Q: The target is a TetR family transcriptional regulator from Mycobacteriales: MATTVRREDYFDAALAILATNDHAGLKQARLCSHLEVTTGSFYNYFESWAQFKTEFLQHWLESQTLQLAAAARLEGSMTRRLRLLVEFACSLPHSAESAIRGWSHSDSGVHEVQSEVDDLRYAVVAEAVAQYLGSRDQAERFARLALYTLVGYQQTVPLQDVSSLRWSLAYLLGTLLPAEEAAGLFPPDSFPPNIGTSGFEVSNPETSNPEASDSEASA

The starting minibinder is: MSFERILDLIDAFFGGDPEIRSKLEALFEDADPDGAGVKEVLKDFLREYPHHPSLRALYLILALRSE

A: All structures and binding effects here, however plausible, are computed predictions, not measurements.

Q: Could changing the binder's aspartate 17 to glutamine boost binding? It sits in a loop, with no reliable contacts because the starting design has no convincing docked position.

A: No, predicted binding stays about level. Removing this charge leaves the placement uncertain, and the parent sequence is kept.

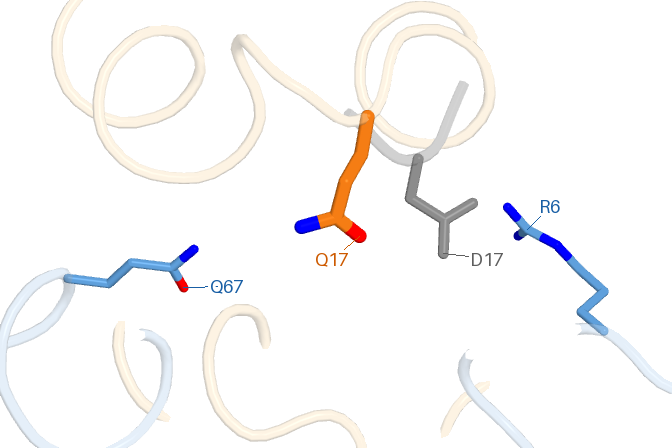
Aspartate 17 to glutamine with the target's Arg6 and Gln67, showing the old side chain in gray, the new in orange and target residues in blue. Throughout, dashed lines are the polar contacts of just the one model drawn; some don't hold up in repeat predictions, and the text doesn't count them.

Q: Does histidine 51 to lysine, at another loop position without known contacts, bring about stronger binding?

A: No, predicted binding weakens. This mutant has no dependable placement either, so contacts cannot explain the loss.

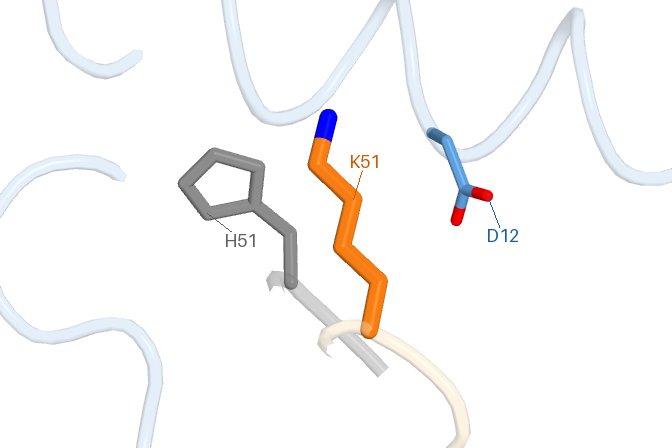
Histidine 51 to lysine, with the target's Asp12.

Q: If I introduce alanine 57 to glycine, in helix 4 and also without established partners, does binding go down?

A: Yes, it is predicted to drop. Docking remains unresolved, though glycine generally destabilizes helices, which may contribute.

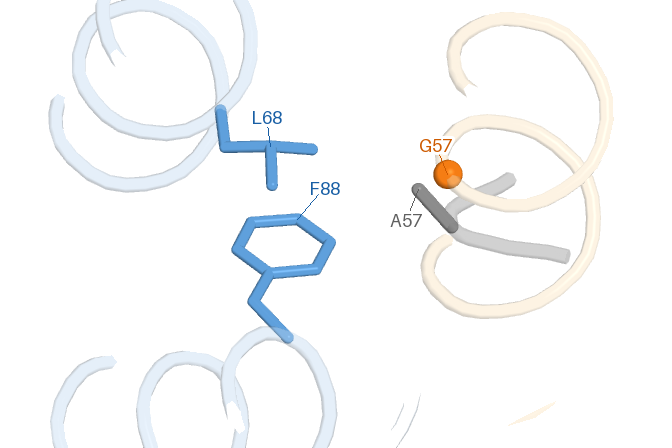
Alanine 57 to glycine, with the target's Leu68 and Phe88.

Q: Evaluate phenylalanine 13 to leucine in helix 1 together with leucine 64 to isoleucine in helix 4, neither with defined contacts so far: better, worse or equivalent?

A: A better binder, as predicted, and the new parent sequence. It now docks convincingly, with Leu13 against the target's Ala71 and Leu74, and Ile64 against its Arg80, Arg83 and Leu84. These aliphatic side chains probably fit the nonpolar residues and arginine stems there, but neither replacement can be credited alone.

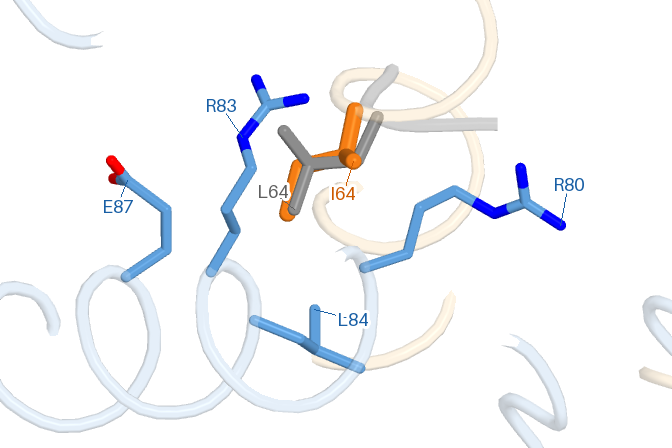
Leucine 64 to isoleucine, with the target's Arg80, Arg83, Leu84 and Glu87.

Q: Could leucine 60 to isoleucine plus arginine 65 to histidine weaken the interaction? In helix 4, Leu60 rests on the target's Glu87 and Phe88, while Arg65 forms a salt bridge with its Glu75 but lies near its positive Arg80.

A: Unlikely; predicted binding stays similar, and the parent sequence stands. Ile60 keeps the same partners, and His65 hydrogen-bonds to Glu75 and touches Arg80. The binder shifts, gaining salt bridges to the target's Arg6 but losing the hydrogen bonds from its own Arg56. Gains and losses may cancel.

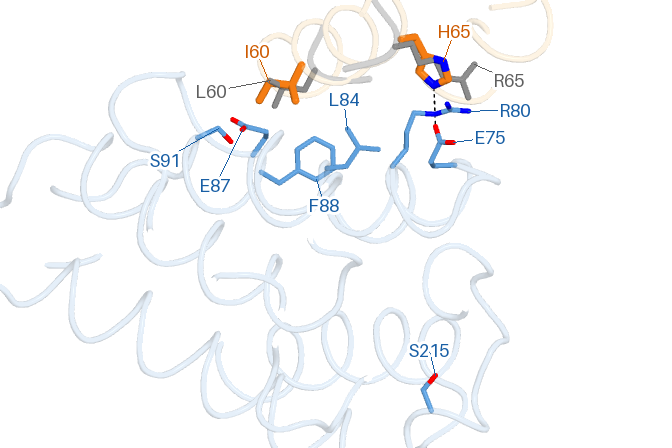
Leucine 60 to isoleucine and arginine 65 to histidine, with the target's Glu75, Arg80, Glu87 and Phe88.

Q: Could alanine 57 to glutamate cost the binder some grip? Ala57 now lies against the target's Phe88.

A: Yes, the predicted grip loosens greatly, and reliable docking is lost. A larger, charged group probably cannot be buried against that ring. With glycine also unfavorable, the site seems to suit a small, nonpolar helix former.

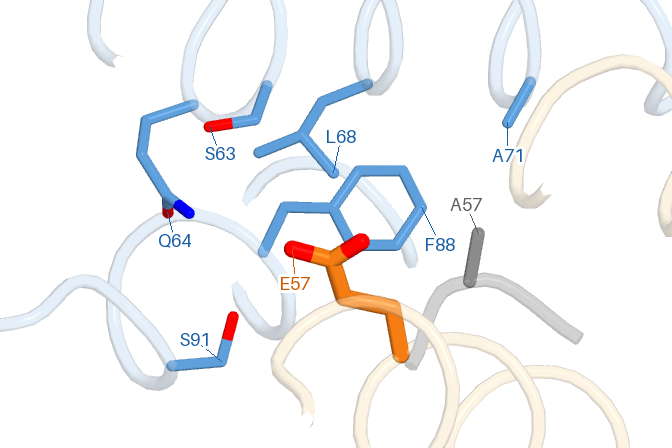
Alanine 57 to glutamate, with the target's Gln64, Leu68, Phe88 and Ser91.

Q: Could isoleucine 64 to arginine boost binding? Ile64 nestles among the target's Arg80, Arg83 and Leu84.

A: No, it is predicted to reduce binding sharply, leaving no credible placement. The replacement likely sacrifices hydrophobic packing while pushing a positive charge toward the target's arginines.

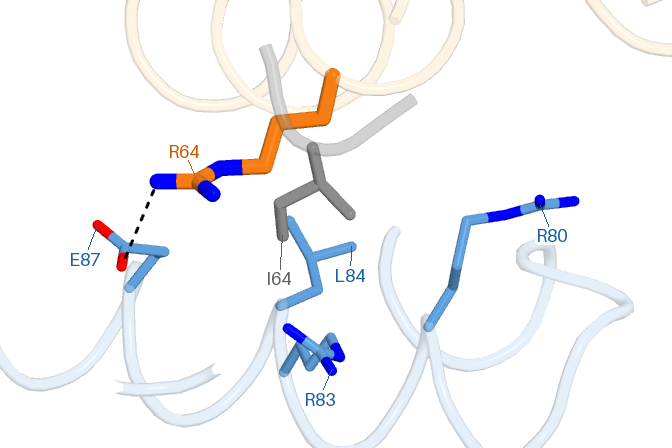
Isoleucine 64 to arginine, with the target's Arg80, Arg83, Leu84 and Glu87.

Q: Does arginine 56 to isoleucine bring about stronger binding? Arg56, in helix 4, hydrogen-bonds to the target's Gln64 and Ser91 and leans on the latter.

A: Yes, much stronger predicted binding results, and this becomes the parent sequence. Ile56 only grazes Ser91, but the binder repositions: its Leu9, Leu13 and Pro53 gain contact with the target's Ala71, Gln67 and Gln64, respectively, while some other packing is lost. Removing a long, charged side chain may let the helices seat better, outweighing the lost hydrogen bonds.

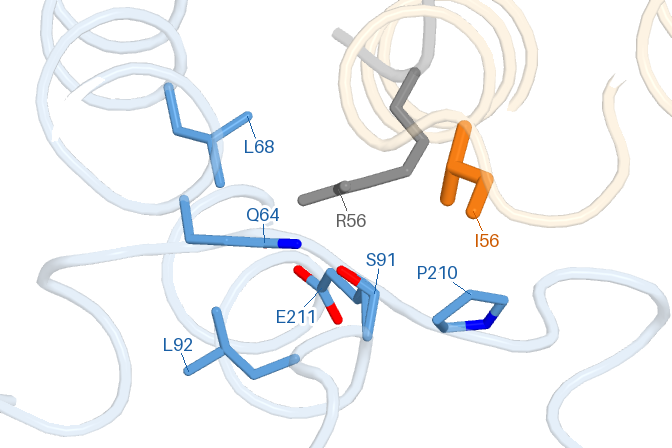
Arginine 56 to isoleucine, with the target's Gln64, Leu68, Ser91 and Leu92.

Q: So if I introduce isoleucine 56 to phenylalanine, where Ile56 just brushes the target's Ser91, does binding go down?

A: Yes, it drops in the prediction, although Phe56 packs against the target's Ser91 and Ile195. The binder moves, suggesting that the ring's bulk disturbs a better overall fit.

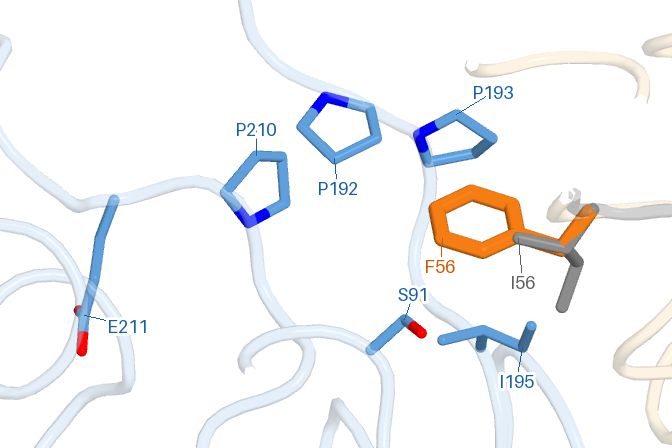
Isoleucine 56 to phenylalanine, with the target's Ser91, Pro192, Pro193 and Ile195.

Q: Evaluate isoleucine 56 to arginine with isoleucine 61 to valine: better, worse or equivalent? Ile56 skims the target's Ser91, and Ile61, also in helix 4, contacts its Leu84 and Phe88.

A: A worse binder, by prediction. Val61 keeps those partners, while Arg56 reaches the target's Phe191 and Asn194 and hydrogen-bonds to the backbone of Pro192 and Pro193. The binder shifts, its Pro53 leaving the target's Gln64 and its Ile64 leaving Arg80. Arginine plausibly unsettles the fit again, but valine's share is unknown.

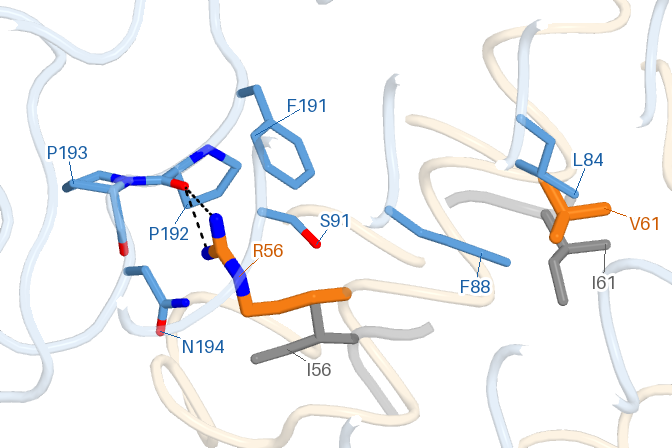
Isoleucine 56 to arginine and isoleucine 61 to valine, with the target's Leu84, Phe88, Phe191, Pro192, Pro193 and Asn194.

Q: Could isoleucine 56 to methionine plus leucine 60 to methionine weaken the interaction? Ile56 lightly touches the target's Ser91, and Leu60 meets its Glu87 and Phe88.

A: Yes, the prediction is that it does. The binder shifts; Met60 retains Leu60's partners, but Met56 finds no lasting contact. Flexible methionines may hold the fit less well than branched side chains, though either replacement could be responsible.

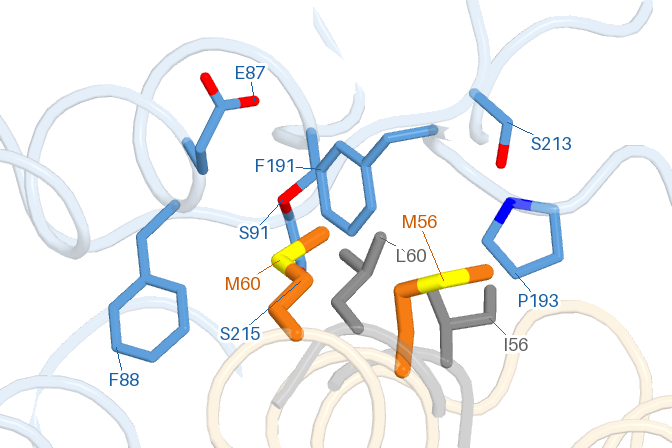
Isoleucine 56 to methionine and leucine 60 to methionine, with the target's Glu87, Phe88, Ser91 and Phe191.

Q: Could alanine 12 to glutamate cost the binder some grip? Ala12, in helix 1, sits against the target's Ala70.

A: Yes, the modelled grip loosens considerably. Glu12 touches the target's Ala70 and Leu74, and the binder's Leu13 loses Gln67. Helix 4 gains packing on the target's Phe191 and Pro192, but that apparently cannot offset placing a charge against a nonpolar patch.

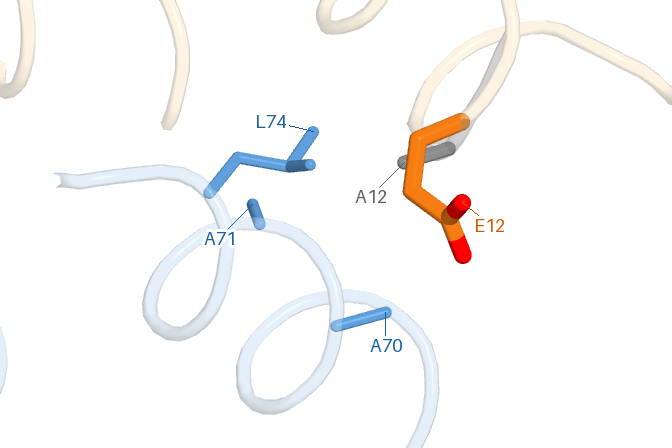
Alanine 12 to glutamate, with the target's Ala70, Ala71 and Leu74.

Q: Could aspartate 8 to tyrosine boost binding? Asp8, in helix 1, makes only glancing contact with the target's Leu74.

A: No, it is predicted to reduce binding greatly. Tyr8 does pack against Leu74, so the contacts leave this loss unexplained.

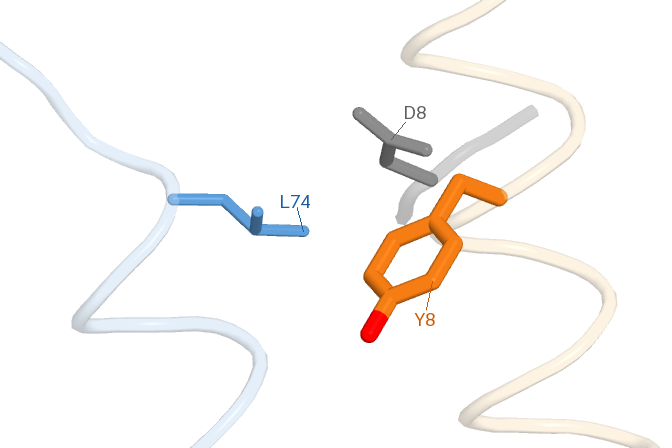
Aspartate 8 to tyrosine, with the target's Leu74.

Q: Does leucine 9 to aspartate bring about stronger binding? Leu9, in helix 1, covers the target's Ala71 and Leu74.

A: No, predicted binding weakens. Asp9 keeps Leu74 but loses Ala71. The binder shifts, costing it the hydrogen bond from its Ser54 to the target's Gln67, among other rearrangements. A short, charged side chain probably covers this hydrophobic surface poorly.

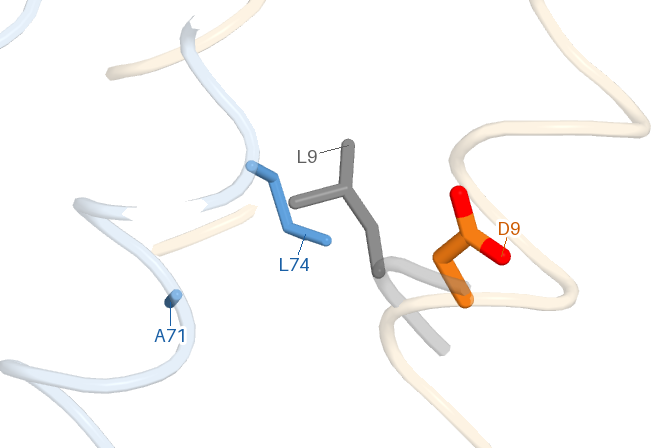
Leucine 9 to aspartate, with the target's Ala71 and Leu74.

Q: If I introduce proline 53 to methionine, does binding go down? Pro53, at the start of helix 4, touches the target's Gln64.

A: No, predicted binding goes up, and the replacement is kept. Met53 retains Gln64 and also reaches the target's Leu68, Phe88 and Ser91, probably filling a largely hydrophobic space that proline cannot reach.

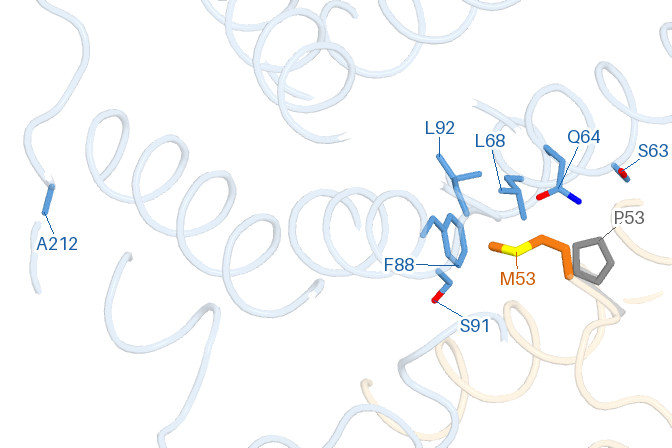
Proline 53 to methionine, with the target's Gln64, Leu68, Phe88 and Ser91.

Q: Which design is best overall?

A: The one carrying phenylalanine 13 to leucine, leucine 64 to isoleucine, arginine 56 to isoleucine and proline 53 to methionine. It has a well-defined modelled interface and is predicted to bind far better than the start.

Its sequence is: MSFERILDLIDALFGGDPEIRSKLEALFEDADPDGAGVKEVLKDFLREYPHHMSLIALYLILAIRSE

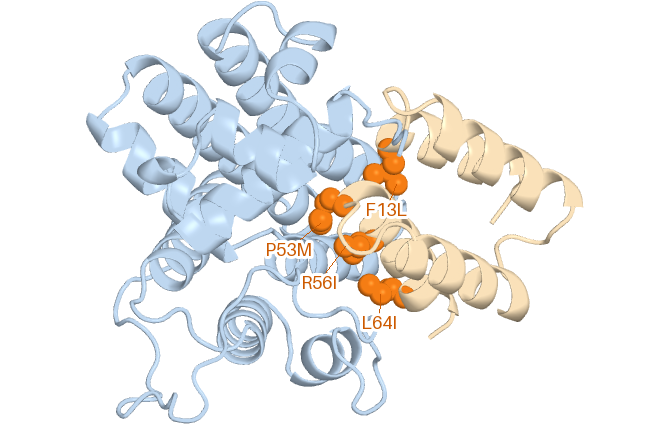
The final complex, with the target pale blue, the binder pale orange and side chains that differ from the start as orange spheres.

Q: What does this target want from a binder?

A: The predictions favor nonpolar packing from helices 1 and 4. On helix 4, Met53, a small Ala57, Leu60 and Ile61 surround the target's Phe88, while Ile64 meets its Leu84 and the stems of Arg80 and Arg83. Position 56 does best with compact, branched isoleucine, which ends up against the target's Ile195. On helix 1, Leu9, a small Ala12 and Leu13 cover the target's Ala70, Ala71 and Leu74.

Polar contacts complete the modelled interface, though their value is untested: the binder's Ser54 hydrogen-bonds to the target's Gln67, and its Glu19 and Glu67 pair with the target's Arg6 and Arg83, respectively.

The predictions disfavor acidic residues at binder positions 9, 12 and 57, arginine at 56 and 64, glycine at 57, lysine at 51, and the aromatic replacements at 8 and 56. They favor side chains that suit the overall fit, since added contacts alone often accompany weaker predicted binding.